A phenylalanine on a strand is the most distinctive residue of this site on polyketide cyclase. The site also takes in two loop methionines, a largely hydrophobic stretch of helix and two lysines. The binder is an 83-residue helical miniprotein that meets it with its second and third helices.

Target sequence: MAEVSAEARIEAPAGKVWAQLMDFPSYGEWNATHTNFPNGGPESLETGATFTENMKLMGFPAEVLWTVEELESERALAIKGKGPMGVLVTTRYSLAPDGDATTVRIDGEFTGAAVSLMAGKLKDSATAALNESLRKLSGLVA

Starting binder: PPEDMFTEEQLDELERMVRRKARDPDNKMAIITLIDMLREIRKRLAAADPDDKEKIRKLRALYAEIARRLKPFLEKFYRELQQ

Predicted starting complex, target first:
């Protein structure tokens, strides 16, 4: 198992940050692990909705089938994914208003036999990608 | 069986060649990642109780899967060397 997290205070209101998170066509502009949505992201999000994402981490391309586990507008999106080699991944975006700004936190967890072979490197690489993603997201919305 | 696996020396030599000559940074990183996974499996097999047949079988199956995924990245690397 590998657990990762990143957090940043973004100088934009939560509604604006949330709008960017829901703008799936724009993911390549900020999300450091994103390659594309082969079927075009979800048309509308609701708990139980599924969508496929092509991702890249450590040079390794992966197709992930995501399921929406939790959705609270302008506050939280939790998704659970199935990747290659039996890897299970979860990602949670959390938004907390802080005056005119927003604290954005991303939590991730990887599980599976293949993960145990490289947990430390996976954690380091994913943490770097989450921090880069938050930096780019801040640049888009602030 | 061990004879169908890369030796530690073979993995070291492969990594050195890839680090020196690979031109595609994503392909390079993918190969290095998969080599590190194969090294870890070799380490676990060496440390495993030889009577724990289930653990050994699972580790060998995982090795085979990782080795299979390595092949297309190596093929791309070797094509690059022909330029």
């Amino acid at each position: 198992m590998a657990e990762v997290s990143a957090e940043a205070r973004i100088e934009a209101p939560a509604g604006k940050v949330w709008a960017q998170l829901m703008d799936f066509p724009s993911y390549g502009e900020w999300n450091a692990t994103h390659t594309n949505f082969p079927n075009g992201g979800p048309e509308s999000l609701e708990t139980g909705a599924t969508f496929t994402e092509n991702m890249k981490l450590m040079g390794f391309p992966a197709e992930v089938l995501w399921t929406v586990e939790e959705l609270e507008s302008e506050r939280a999106l939790a998704i659970k994914g199935k990747g290659p080699m039996g890897v299970l991944v979860t990602t949670r975006y959390s938004l907390a208003p802080d005056g005119d700004a927003t604290t954005v936190r991303i939590d991730g967890e990887f599980t599976g036999a293949a993960v145990s072979l490289m947990a430390g490197k996976l954690k380091d690489s994913a943490t770097a990608a989450l921090n880069e993603s938050l930096r780019k997201l801040s640049g888009l919305v602030a | 069986p061990p004879e169908d696996m890369f030796t530690e020396e073979q993995l070291d030599e492969l990594e050195r060649m890839v680090r020196r000559k690979a031109r595609d940074p994503d392909n390079k990183m993918a190969i290095i990642t998969l080599i590190d996974m194969l090294r870890e499996i070799r380490k676990r097999l060496a440390a495993a109780d030889p009577d724990d047949k289930e653990k050994i079988r699972k580790l060998r199956a995982l090795y085979a899967e990782i080795a299979r995924r390595l092949k297309p990245f190596l093929e791309k690397f070797y094509r690059e060397l022909q330029q």

Every structure here is a prediction, and effects on binding are computed from those models rather than measured. Each step changes the parent sequence, meaning the best binder so far, and is compared with it.

Step 1 combines T33A and I41M and comes out far behind in the prediction. Binder Thr33 only grazes target Met58 and Met118, and alanine grazes Met58 alone. Met41 rests on target Leu117 as isoleucine does, but binder Leu62 loses its contact there, while binder Glu65 gains one with target Met85. Disturbed packing around Leu117 may contribute, though neither change is tested alone.

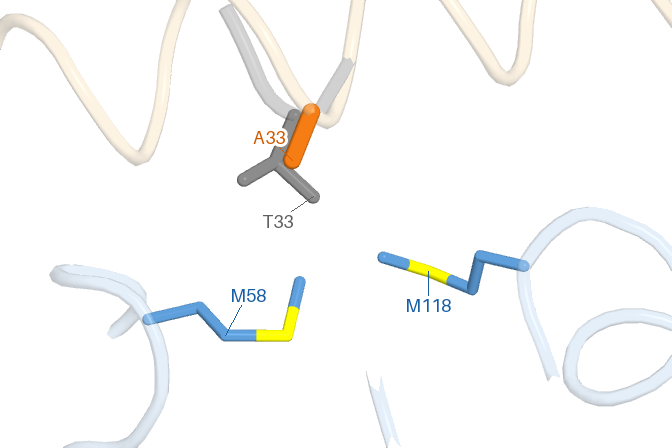
T33A beside target Met58 and Met118, with the old side chain gray, the new one orange and target residues blue. These views use one predicted model apiece and draw its polar contacts as dashes; the text counts only contacts that most of the models share.

In step 2, D26M with E65F is computed to be strongly unfavorable. In the parent sequence, Asp26 forms a salt bridge with target Lys56 and lies against Gly59, while Glu65 brushes target Met85. The variant cannot be placed reliably on the target, so its contacts are unknown. Losing the charge that pairs with Lys56 is one plausible cause.

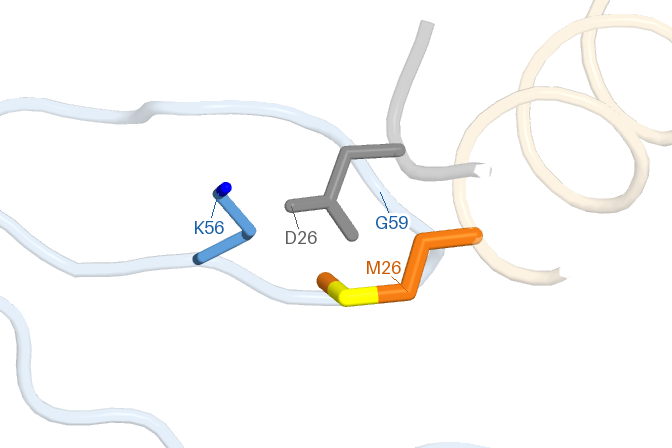
D26M with target Lys56 and Gly59.

Step 3 brings R44Q and L62F, and predicted affinity decreases sharply. Binder Arg44 hydrogen-bonds to target Ser116, including its backbone, whereas the shorter glutamine only skims Leu117. Phe62 keeps leucine's contacts with target Ala113 and Leu117 and adds Ala114. The lost hydrogen bonds look the likelier cause, although the bulky ring may also cost something.

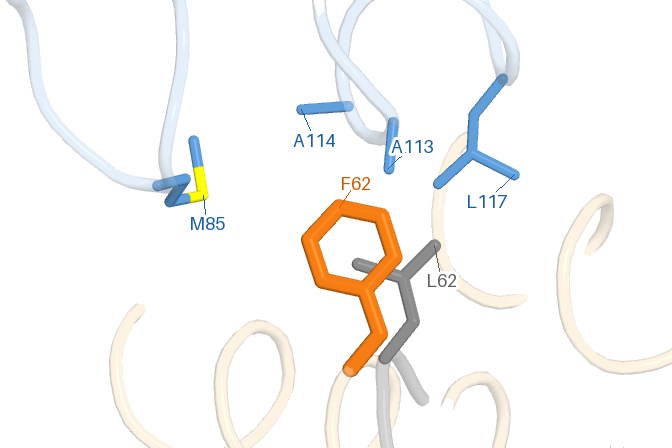
L62F among target Met85, Ala113, Ala114 and Leu117.

Step 4, D26I alone, falls far behind in the prediction. Isoleucine still touches target Lys56 but gives up the salt bridge and the Gly59 contact, and binder Phe73 leaves target Phe60. New contacts from binder Glu65 to target Met85, and from binder Arg69 to target Pro61 and Pro84, do not compensate. Hydrophobic contact seems a poor substitute for aspartate here.

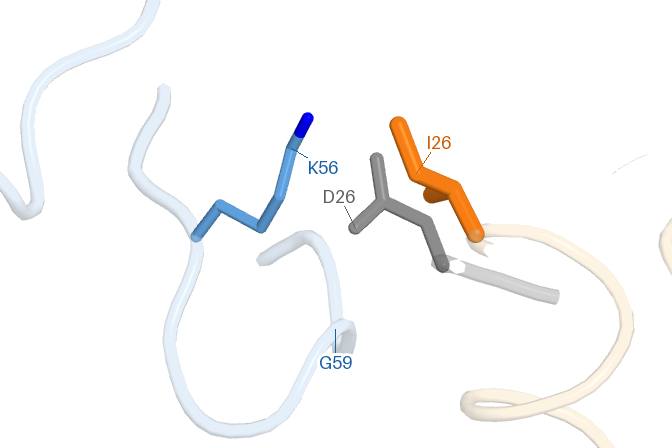
D26I next to target Lys56 and Gly59.

D36T and E40D, paired in step 5, are computed to be highly unfavorable. The parent's Asp36 makes a salt bridge with target Lys121, and its Glu40 lies against target Leu117. Threonine removes the charge and aspartate shortens the reach. Either could matter, but the model yields no dependable arrangement of the complex to inspect.

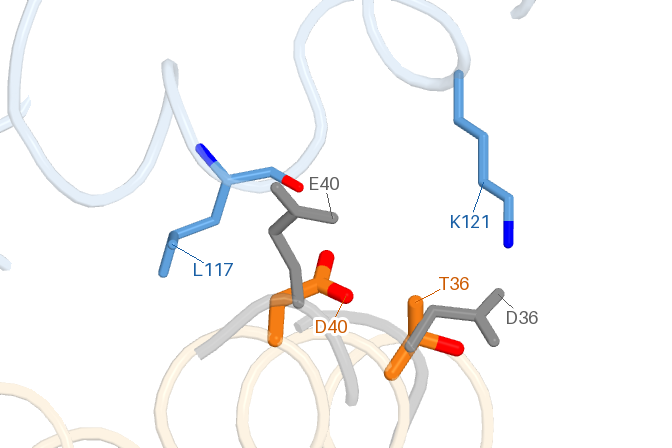
D36T and E40D with target Leu117 and Lys121.

With M17A and M29E in step 6, predicted affinity increases. Position 17, on the binder's first helix, has no lasting target contact before or after. Glu29 keeps methionine's contact with target Met58 and drops the one with Gly59. The contacts do not explain the gain, and neither change can be credited alone. Both enter the parent sequence.

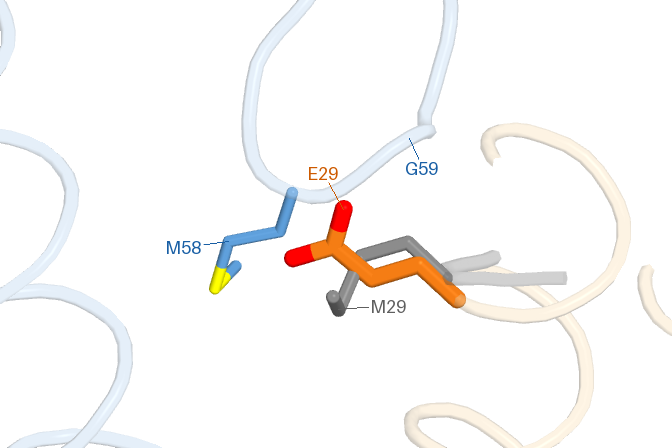
M29E beside target Met58 and Gly59.

Step 7 makes R44S, and predicted affinity decreases steeply. In this parent, Arg44 hydrogen-bonds to target Ser116 and leans on Leu117, while serine makes no consistent contact. The single change supports the reading of step 3: a long hydrogen-bond donor appears necessary to reach the target helix.

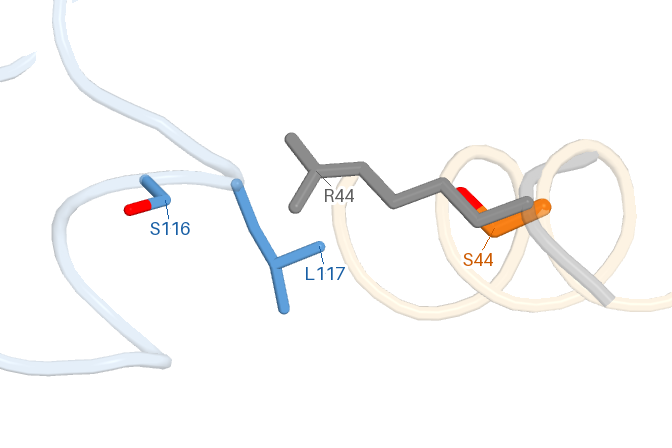
R44S near target Ser116 and Leu117.

In step 8, A30M with R69Y comes out behind in the prediction. Binder Met30 adds target Pro61 to alanine's contact with Phe60. Tyr69 keeps arginine's contacts with target Pro84 and Met85 and adds Phe60, and binder Leu34 and Met37 also gain Met85. The broader contact does not account for the loss, and this pair alone cannot show which change is responsible.

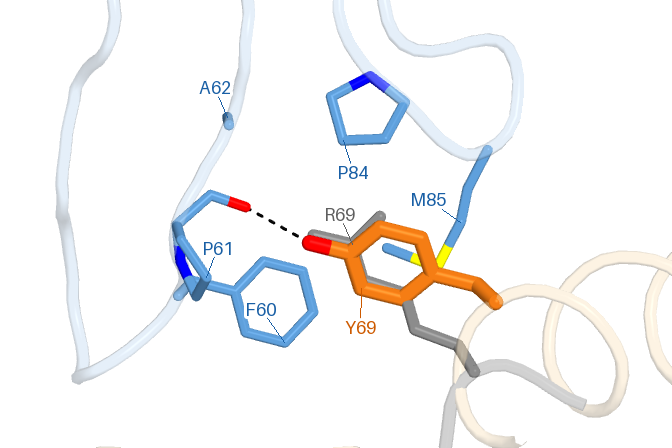
R69Y with target Phe60, Pro61, Ala62, Pro84 and Met85.

L34R, in step 9, is computed to be very unfavorable. Arginine stays against target Phe60, as leucine does, and adds a hydrogen bond to the Gly59 backbone. Its binder neighbors rearrange: Ala30 loses Phe60, Met37 gains it, and Thr33 trades its hydrogen bond with target Lys121 for one to the Met58 backbone. A charge in this hydrophobic patch probably costs more than the new bonds return.

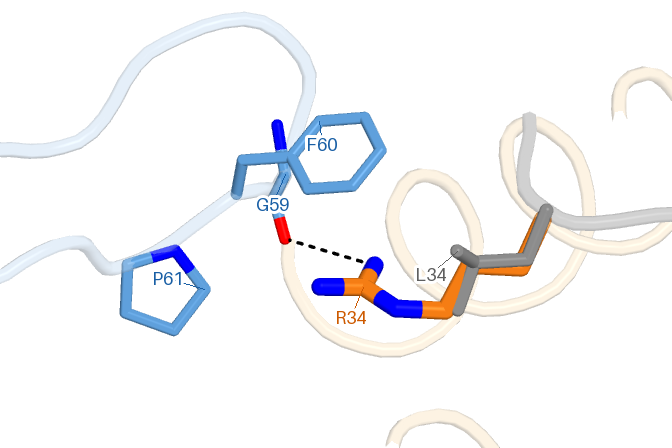
L34R beside target Gly59, Phe60 and Pro61.

Step 10 tries F73Q, leaving predicted affinity essentially unchanged. Binder Phe73 touches target Phe60 and Pro61, whereas glutamine holds no regular contact, so the ring's packing seems to contribute little. The parent sequence keeps Phe73.

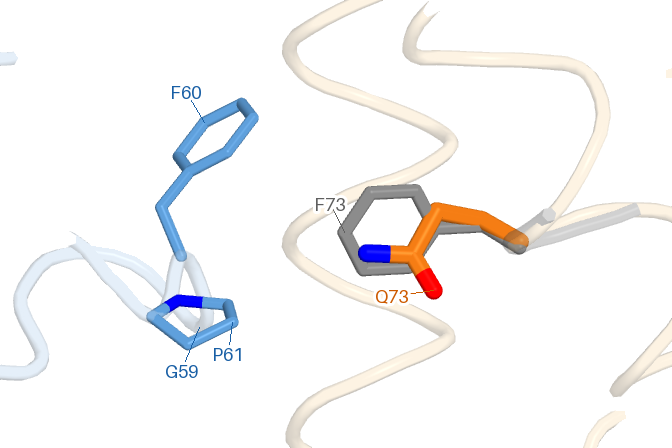
F73Q near target Gly59, Phe60 and Pro61.

Step 11 pairs L34R with A47E and lands far behind in the prediction. Binder position 47 makes no stable target contact as either residue. Arg34 again bonds to the backbone of target Gly59, with the same rearrangements as in step 9, so it is the likely cause.

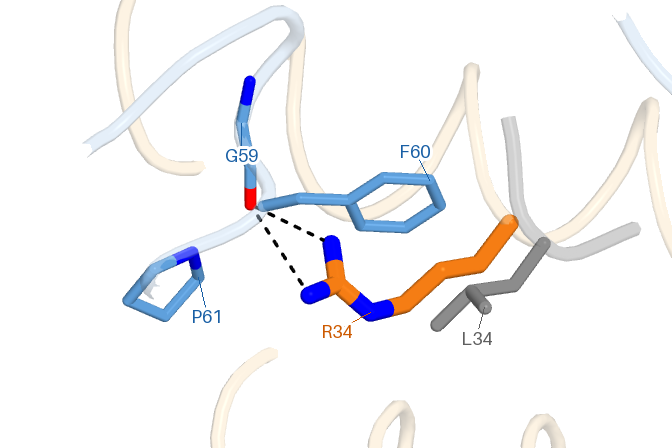
L34R with target Gly59, Phe60 and Pro61.

Step 12 makes R69Y by itself, and it comes out ahead in the prediction. Tyrosine adds target Phe60 to arginine's contacts with Pro84 and Met85, and binder Leu34 and Met37 gain Met85. An aromatic ring plausibly suits this nonpolar cluster better than a charged group does. R69Y joins the parent sequence. The comparison also points to A30M as the liability in step 8, perhaps because methionine crowds Phe60.

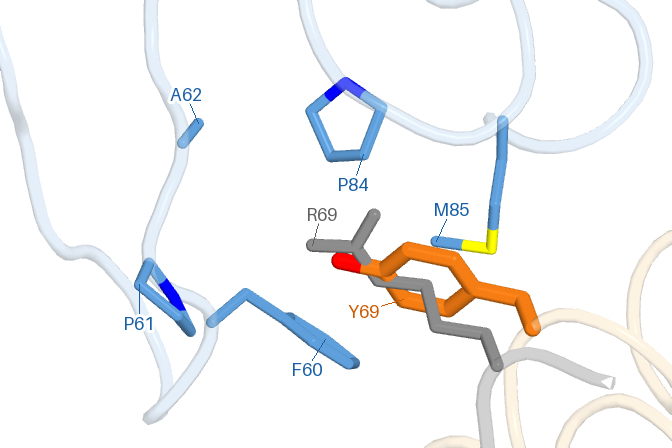
R69Y among target Phe60, Pro61, Ala62, Pro84 and Met85.

After D26E and I41E in step 13, predicted affinity decreases greatly. Binder Glu26 preserves the salt bridge with target Lys56 but loses Gly59, and Glu41 hardly reaches target Leu117, where isoleucine sits snugly. Binder Glu29 and Met37 also lose target Met58 and Ala114, respectively. A carboxylate beside Leu117 is a likely penalty, though the longer acid at 26 may share the blame.

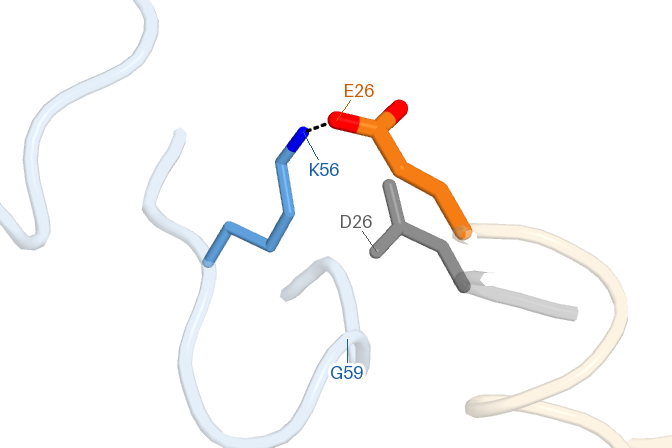
D26E next to target Lys56 and Gly59.

Step 14, T33V, comes out about level in the prediction. Valine keeps the contact with target Phe60 but lacks the hydroxyl that bonds to target Lys121. Binder Asp36 forms a salt bridge with that lysine instead, which may offset the loss. Thr33 stays in the parent sequence.

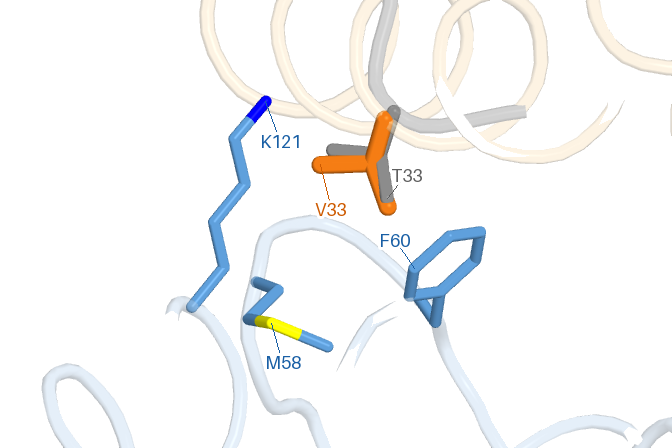
T33V with target Met58, Phe60 and Lys121.

E29D and E65D, in step 15, are computed to be unfavorable. Both keep the charge and shorten the side chain. Binder position 29 now only brushes target Met58, and position 65 loses its hold on target Met85. Glutamate's extra methylene probably helps it reach these methionines, though the two effects are not separated.

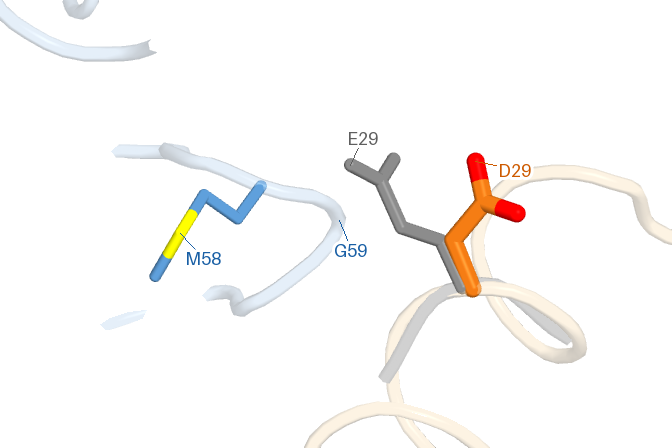
E29D beside target Met58 and Gly59.

Step 16 combines A47E with Y69R, and predicted affinity decreases. Binder position 47 again has no persistent contact. Arg69 retains target Met85 but loses tyrosine's contacts with Phe60 and Pro84. Binder Leu34 and Met37 also leave Met85, and binder Leu62 leaves target Ala114, although binder Phe73 regains Phe60. This largely mirrors step 12, suggesting that the missing tyrosine is the cause.

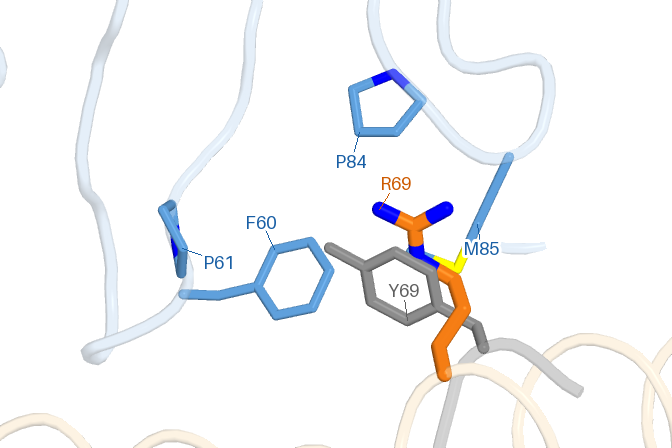
Y69R with target Phe60, Pro61, Pro84 and Met85.

The best design overall is that of step 12, which carries M17A, M29E and R69Y. It comes out far ahead of the starting binder in the prediction, and its interface is modelled with confidence.

Final binder: PPEDMFTEEQLDELERAVRRKARDPDNKEAIITLIDMLREIRKRLAAADPDDKEKIRKLRALYAEIARYLKPFLEKFYRELQQ

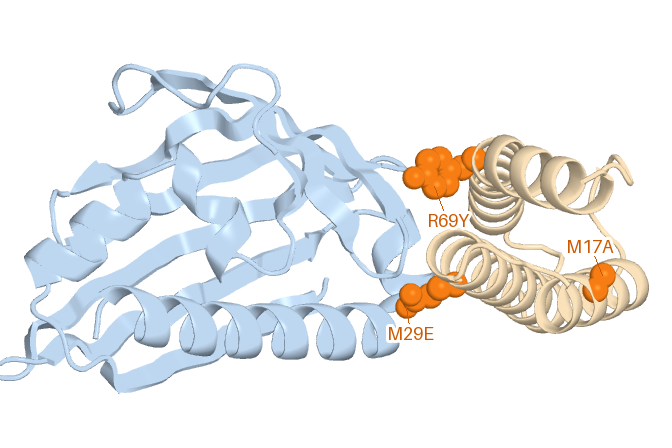
The final complex, with the target pale blue, the binder pale orange and the side chains that differ from the start as orange spheres.

Against this target, the predictions favor a hydrophobic center with polar anchors at either end. Binder Ala30, Leu34 and an aromatic Tyr69 cover target Phe60, and the latter two also meet Met85. Binder Met37, Ile41 and Leu62 lie against the target helix around Leu117, although their individual contributions are untested. The favored anchors are an aspartate at 26, paired with target Lys56, and an arginine at 44, long enough to hydrogen-bond to target Ser116. Glutamates at binder positions 29 and 65, taken together, fare better than aspartates, while 33 tolerates valine and 73 tolerates glutamine.

The predictions disfavor a hydrophobic residue at binder position 26, a short one at 44, arginine at 34 and, alongside Tyr69, methionine at 30. Replacing Ile41, or Asp36 and Glu40, also warrants caution, though that evidence comes only from paired changes.